# Side chains at an antibody–thioredoxin interface

Let's begin with an arginine. It sat on a helix just beyond the paired cysteines of our target, thioredoxin, where the heavy chain (HC) and light chain (LC) of an antibody Fv met around it. Every structure and binding effect here was predicted by computation, not measured at the bench.

The target sequence: MIVELKDDSLQQLISEEKNVVVQFSAGWCGNCRVMKPKFKKLASETENLKFVLVDAEKFPESRKMANVDNLPTFATFKNGELVNQVQTNKFELLKDLVNEVASN

The starting antibody: VH: EVQLVQSGAEVKKPGESLKISCKGSGYNFNLLHVGWVRQMPGKGLEWMGYIFPDDSPTRYSEKFKVQVTISADKSISTAYLQWSSLKASDTAMYYCARLWDYDEDDLESGVWGQGTLVTVSS VL: DIVMTQTPLSLSVTPGQPASISCRSSQSLVDSNGNSSLHWYLQKPGQSPQLLIYEVSNRLSGVPDRFSGSGSGTDFTLKISRVEAEDVGVYYCMQALVGIETFGQGTKVEIK

A model of the two together, with the target as the first chain:
Amino acid sequence: MIVELKDDSLQQLISEEKNVVVQFSAGWCGNCRVMKPKFKKLASETENLKFVLVDAEKFPESRKMANVDNLPTFATFKNGELVNQVQTNKFELLKDLVNEVASN
Amino acid sequence: EVQLVQSGAEVKKPGESLKISCKGSGYNFNLLHVGWVRQMPGKGLEWMGYIFPDDSPTRYSEKFKVQVTISADKSISTAYLQWSSLKASDTAMYYCARLWDYDEDDLESGVWGQGTLVTVSS
Amino acid sequence: DIVMTQTPLSLSVTPGQPASISCRSSQSLVDSNGNSSLHWYLQKPGQSPQLLIYEVSNRLSGVPDRFSGSGSGTDFTLKISRVEAEDVGVYYCMQALVGIETFGQGTKVEIK
């Protein structure tokens, strides 16, 4: 299941969900455009995991939930806490991140 | 086979509206961005904007933001470029393109339509 | 917007001779992986543009190895080691680091 964040409320969302995967993005970001379809593909294929798209420029408090130095950054959260993150334009690395949090 | 097939050439007068189309086949149309590129006669390529058909967000070049509308009908795998009031300066070749990605797993992502020539003259 | 500047804008090349096209960006194209988000297209006469090289130096399948790309940051080069008649057309560099993507002005390559 995938959600595009509409306000700066990521902290509340991750506190309410057991497992969350986030893509931090911005509209100007070319690699973010490349990765969005891949993120959505994984969301359609992965059960029991909440996928969230976050505009890291519009939502600075949500951005602070991970170490977002470059875009896109993908971060996983389990039980309200950051587990891991990766900055990548490669699908295989994104898959690895998702599989890690989905398996535990 | 992955293809983007565009609607045919158009000859219009200034002030008329126009909607040209780009139909995708051979892939999941909804899961890849489709963009539009203008090429004025004898000139280079200009990226106009793009749409992600699955949830229909658009992004426009500032130059084209109020000039055109980009849309999609995902039920028929078709993207559109639309003018409400054409100008003579809109005379150009217009390409749709599926935006590629850098991931080697999808080497077919650089597909372009054949182009639609739009001629606007009085 | 990132401005992409190509030189030369036109080349006349004797068949079998090398060709070199320069592309400069107004700002660094280095992404978070350390790669430069710079791509090369060819538009043959009467045809749609086609991708030749992605991320500076990676040839698309079916692109002859006489095409090579190099550079990083803001300065990039496309080389054709031996120009053939099928290589005529307009070559464009394009940045995709920052959307909206932007093309260079194009370099027209002709056989003389």

Numbering ran sequentially along each chain, and residues without an HC or LC label belong to the target. Each candidate was built on, and compared with, the best design so far, which I'll call the template.

## LC p.Gly99Leu and LC p.Glu101Asp

In CDR-L3, LC Gly99 made a backbone hydrogen bond with Trp28, and LC Glu101 formed a salt bridge with Arg33. Substituting leucine and aspartate was predicted to boost binding greatly, and this candidate became the template.

Both interactions survived, while the leucine added packing against Trp28, Cys29, Gly30 and Arg33. Filling space that glycine left empty probably helped, though the shorter acid may have contributed.

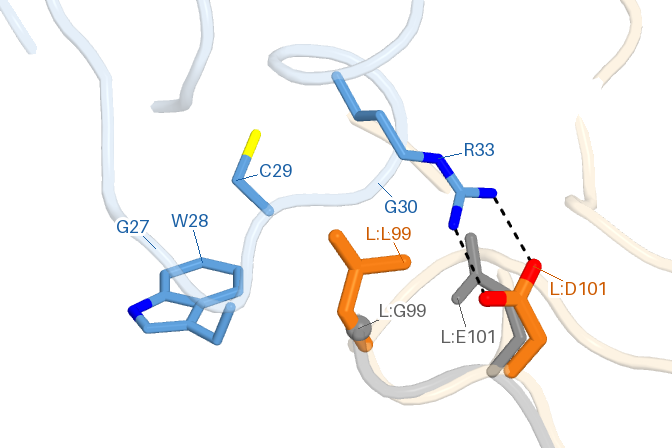
LC p.Gly99Leu and LC p.Glu101Asp beside Trp28, Cys29, Gly30 and Arg33, with old side chains gray, new ones orange and target residues blue. Only one of the repeated predictions is pictured each time, with dashes for its possible hydrogen bonds; the text goes by what most predictions agree on, which may be fewer bonds.

## HC p.His33Trp and LC p.Leu97Arg

HC His33, in CDR-H1, rested against Arg33 and Pro37, while LC Leu97 bonded backbone to backbone with Gly30. With tryptophan and arginine in their places, predicted binding hardly moved, so the template stayed.

The tryptophan kept the packing and added a hydrogen bond to Arg33's backbone. The Gly30 bond, which involved no side chain, persisted.

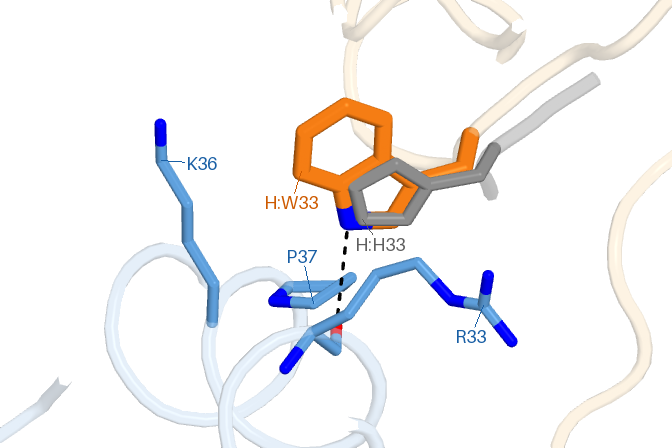
HC p.His33Trp with Arg33, Lys36 and Pro37.

## LC p.Asp31Tyr and LC p.Asn33Leu

In CDR-L1, LC Asp31 hydrogen-bonded to Asn31, and LC Asn33 grazed Gln87, Thr88 and Asn89. Tyrosine and leucine were predicted to leave binding much the same, and neither was kept.

The tyrosine lay against Asn31 and Asn89 and hydrogen-bonded with Asn70, Gln87 and Asn89. However, the leucine made no lasting contact and LC Ser32 left Asn70, so gains and losses perhaps cancelled.

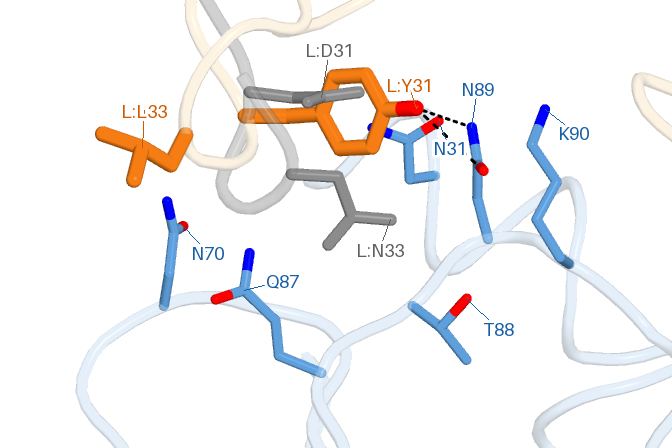
LC p.Asp31Tyr and LC p.Asn33Leu near Asn31, Asn70, Gln87 and Asn89.

## HC p.Glu104Ser and LC p.Asp101Glu

HC Glu104, which had no stable target partner, became serine, and LC Asp101, paired with Arg33, returned to glutamate. This was predicted to diminish binding, and the template held.

The serine stayed unengaged, the salt bridge remained, and HC Asp103 gained contact with Lys90. Aspartate may have fitted Arg33 better, but these contacts didn't explain the decline.

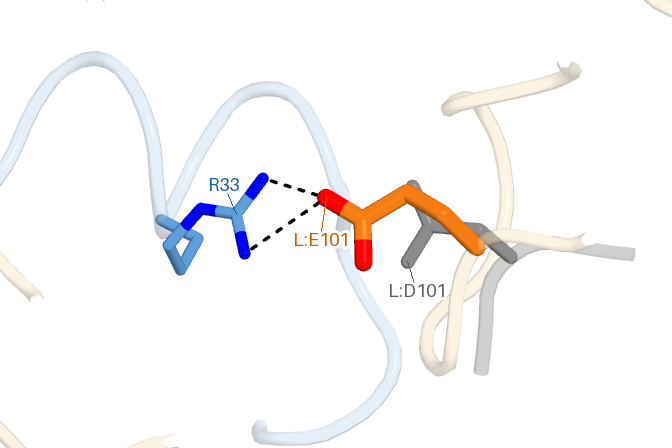
LC p.Asp101Glu beside Arg33.

## HC p.His33Phe, HC p.Tyr50Ser and HC p.Asp101Arg

HC His33 and HC Tyr50 both leaned on Arg33, and HC Asp101, in CDR-H3, paired with Lys38. Phenylalanine, serine and arginine together were predicted to diminish binding sharply and were discarded.

No reliable pose emerged. Plausibly, serine left Arg33 less covered, while the new arginine repelled Lys38.

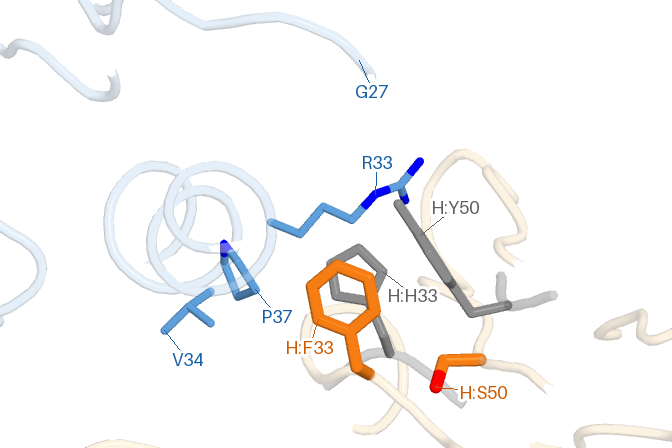
HC p.His33Phe and HC p.Tyr50Ser with Gly27, Arg33, Val34 and Pro37.

## HC p.Phe52Asn and LC p.Asp101Pro

HC Phe52, in CDR-H2, lay across Lys36, Pro37 and Lys40, while LC Asp101 countered Arg33's charge. Changing them to asparagine and proline greatly diminished predicted binding, leaving the template in place.

The complex couldn't be modelled with confidence. Losing an aromatic surface or an acid could have been responsible, as could proline's constraint on the loop.

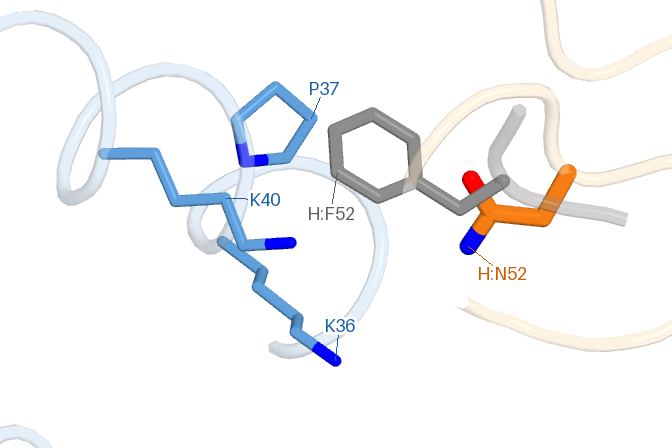
HC p.Phe52Asn beside Lys36, Pro37 and Lys40.

## HC p.His33Val, HC p.Tyr102Gly and LC p.Asn33Leu

HC His33 touched Arg33 and Pro37, HC Tyr102 contacted Val34 and Asn89, and LC Asn33 skimmed the region around Thr88. The candidate carrying valine, glycine and leucine was predicted to diminish binding and was set aside.

Valine reached only Arg33, glycine offered almost no contact, and leucine settled on Thr88 and Asn89. Neighboring contacts shifted too, but the gains apparently couldn't replace the missing rings.

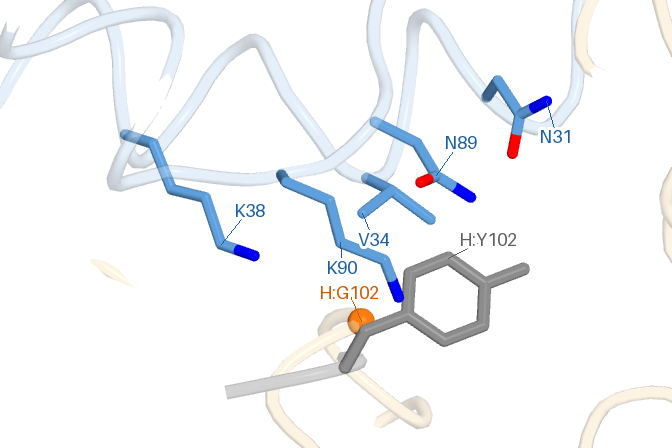
HC p.Tyr102Gly near Val34, Lys38, Asn89 and Lys90.

## HC p.Tyr102Gln and LC p.Leu99Tyr

Here glutamine replaced HC Tyr102, against Val34 and Asn89, and tyrosine replaced LC Leu99, against Trp28 through Gly30 and Arg33. Binding was predicted to diminish steeply, so neither went forward.

The glutamine moved to Lys90. The new tyrosine kept the backbone bond but packed only against Trp28, suggesting that a broad ring fitted poorly where branched leucine had nestled. Either substitution could have been costly.

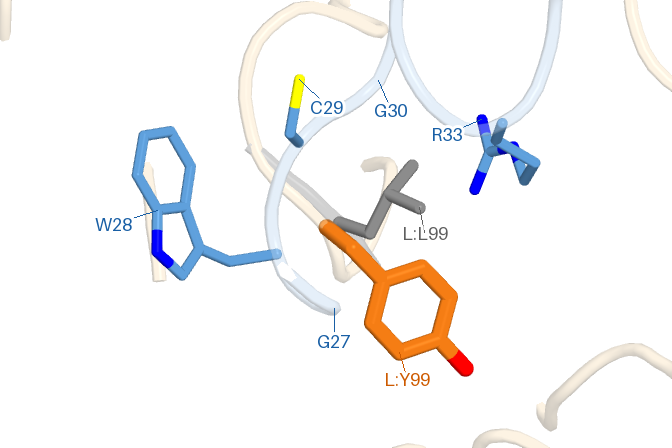
LC p.Leu99Tyr with Trp28, Cys29, Gly30 and Arg33.

## HC p.His33Trp and LC p.Val98Lys

HC His33, on Arg33 and Pro37, again became tryptophan, while LC Val98, which brushed Trp28, became lysine. Predicted binding was essentially unchanged, and the template remained.

The indole again bonded to Arg33's backbone, and the lysine lay along Trp28. Added contacts, it seemed, didn't guarantee a gain.

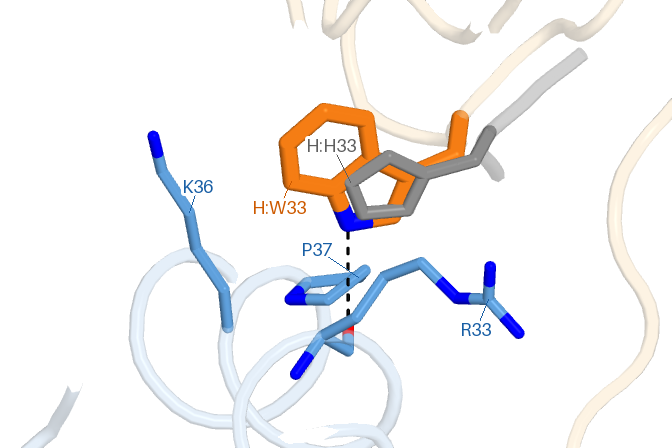
HC p.His33Trp alongside Arg33, Lys36 and Pro37.

## HC p.Tyr50Glu and LC p.Asn33Val

HC Tyr50 supported Arg33, and LC Asn33 sat loosely by Thr88 and Asn89. Introducing glutamate and valine was predicted to diminish binding severely, and both were dropped.

Yet the glutamate formed a salt bridge with Arg33, and the valine packed against Thr88 and Asn89. Among other shifts, contacts with Gly27, Val34 and Asn70 disappeared. With LC Asp101 already serving Arg33, another acid may have been a poor trade for a ring.

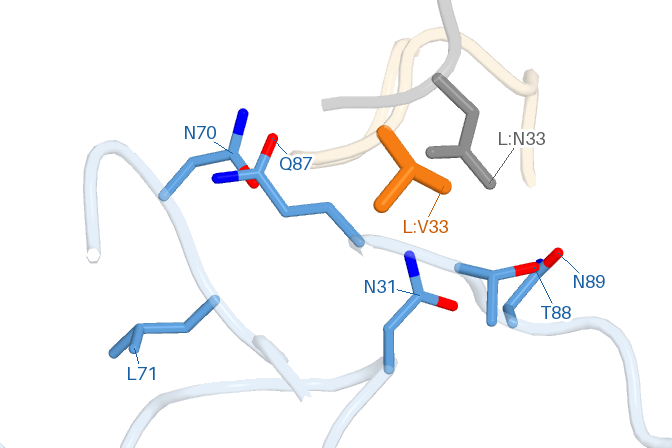
LC p.Asn33Val near Asn70, Gln87, Thr88 and Asn89.

## HC p.Tyr102Phe, LC p.Ala96Val and LC p.Leu97Val

HC Tyr102 met Val34 and Asn89, LC Ala96 lightly touched Gly30 and Arg33, and LC Leu97 held Gly30's backbone. A phenylalanine and two valines greatly diminished predicted binding, so the template stood.

The pose was too uncertain to interpret. The missing hydroxyl might have mattered, or the branched valines might have crowded CDR-L3.

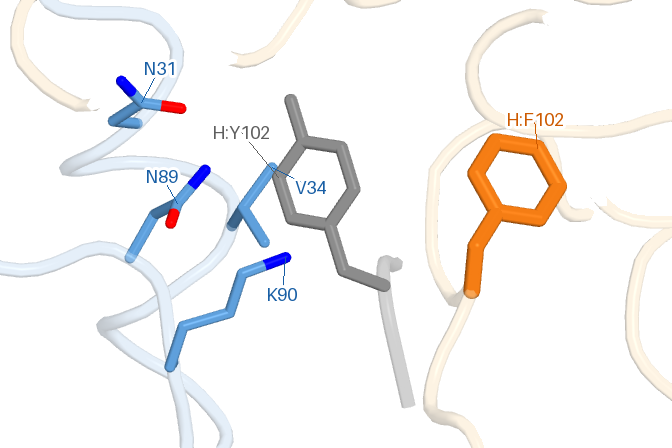
HC p.Tyr102Phe with Asn31, Val34, Asn89 and Lys90.

## HC p.His33Trp, HC p.Pro57Asp and LC p.Ala96Ser

HC His33 still contacted Arg33 and Pro37, HC Pro57 just reached Lys36, and LC Ala96 grazed Gly30 and Arg33. Tryptophan, aspartate and serine were predicted to boost binding, and all three entered the template.

The tryptophan bonded to Arg33's backbone, the aspartate formed a salt bridge with Lys36, and the serine's contacts stayed faint. HC Tyr102 left Val34. Since earlier candidates with this tryptophan had been neutral, the salt bridge was an appealing explanation, though no candidate isolated it.

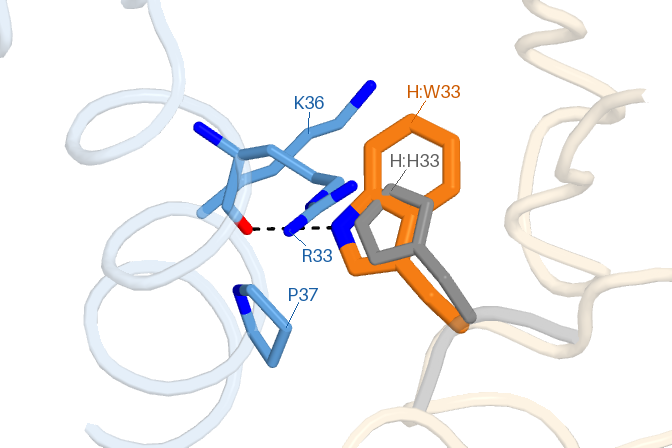
HC p.His33Trp next to Arg33, Lys36 and Pro37.

## HC p.Leu32Glu and HC p.Trp100Pro

HC Leu32 scarcely reached Pro37, and HC Trp100 had no persistent target contact. Replacing them with glutamate and proline was predicted to boost binding, giving a new template.

Neither position engaged the target more closely, but HC Tyr102 gained a backbone hydrogen bond with Lys90. Proline may have favored a useful CDR-H3 shape, though the direct contacts offered no explanation.

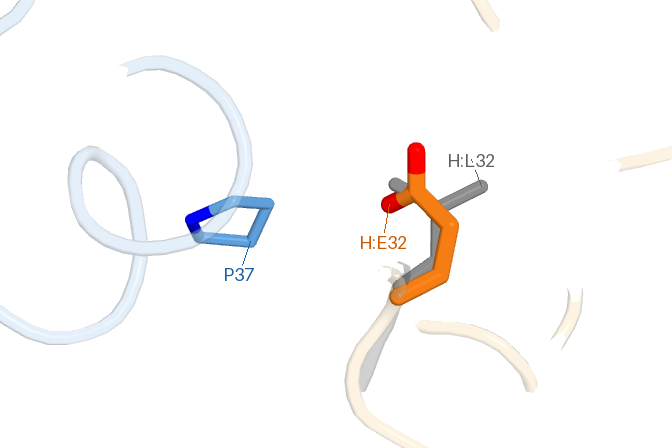
HC p.Leu32Glu near Pro37.

## HC p.Phe52Asn and LC p.Leu97Asp

HC Phe52, spanning Lys36, Pro37 and Lys40, became asparagine, and LC Leu97, bonded to Gly30, became aspartate. The pair was predicted to diminish binding greatly and wasn't retained.

The backbone bond survived, but asparagine only brushed Pro37. Both candidates lacking this phenylalanine fared badly, suggesting that proline and the lysines' hydrocarbon stems suited a nonpolar face, although each candidate carried another substitution.

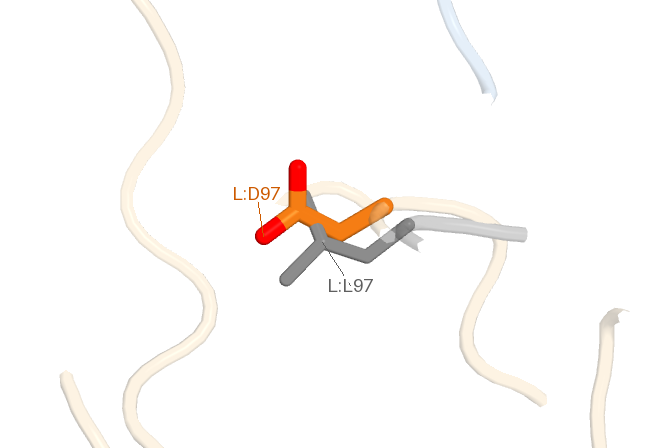
A close-up of LC p.Leu97Asp.

## HC p.Tyr50Phe, HC p.Asp55Ile and LC p.Leu97Ala

HC Tyr50 pressed against Arg33, HC Asp55 bridged Lys36 and Lys40 despite nearby Glu4, and LC Leu97 bonded to Gly30. With phenylalanine, isoleucine and alanine, predicted binding diminished sharply, and the template stayed.

The Gly30 bond held, but the phenylalanine and isoleucine hardly met the target. HC Phe52 lost contact with Lys36, which now lay near positively charged HC Arg59. Losing the salt bridges probably outweighed any relief from Glu4's repulsion.

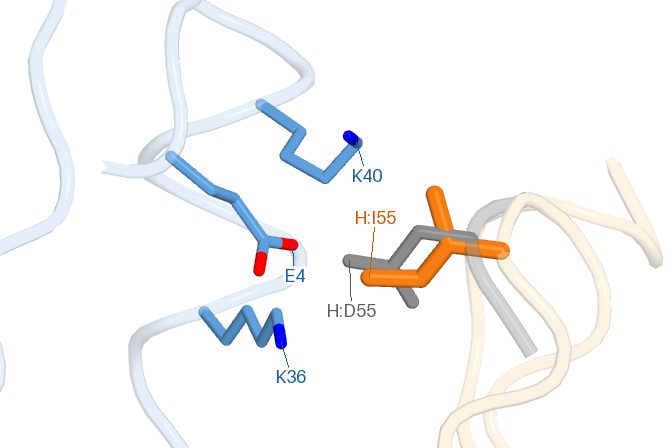
HC p.Asp55Ile with Glu4, Lys36 and Lys40.

## What this target wanted

The best design combined HC p.Leu32Glu, HC p.His33Trp, HC p.Pro57Asp and HC p.Trp100Pro with LC p.Ala96Ser, LC p.Gly99Leu and LC p.Glu101Asp. Its interface was modelled confidently, and it was predicted to bind far better than the start.

Its sequence: VH: EVQLVQSGAEVKKPGESLKISCKGSGYNFNLEWVGWVRQMPGKGLEWMGYIFPDDSDTRYSEKFKVQVTISADKSISTAYLQWSSLKASDTAMYYCARLPDYDEDDLESGVWGQGTLVTVSS VL: DIVMTQTPLSLSVTPGQPASISCRSSQSLVDSNGNSSLHWYLQKPGQSPQLLIYEVSNRLSGVPDRFSGSGSGTDFTLKISRVEAEDVGVYYCMQSLVLIDTFGQGTKVEIK

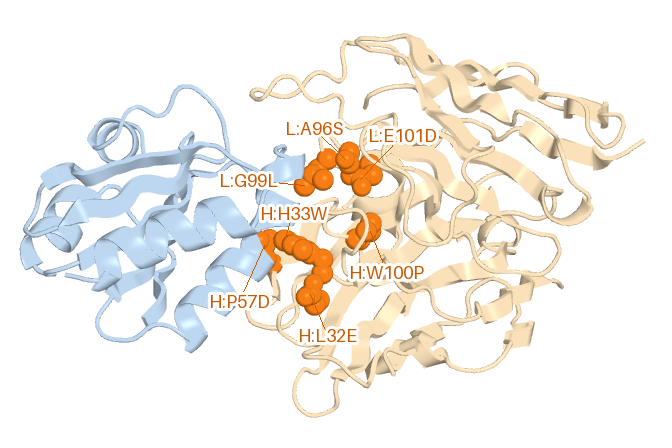
The whole final complex, with target pale blue, binder pale orange and side chains differing from the start as orange spheres.

So, back to our arginine. The predictions favored surrounding Arg33 with rings at HC 33 and HC 50, a short acid at LC 101, and leucine at LC 99, which also covered Trp28 through Gly30. Along the helix, they favored phenylalanine at HC 52, acids at HC 54, HC 55 and HC 57 for Lys36 and Lys40, and another at HC 101 for Lys38.

Because substitutions came in groups, the cautions remained inferences. Still, the predictions argued against removing those acids, replacing HC Tyr50, HC Phe52 or HC Tyr102, or putting a bulky ring at LC 99.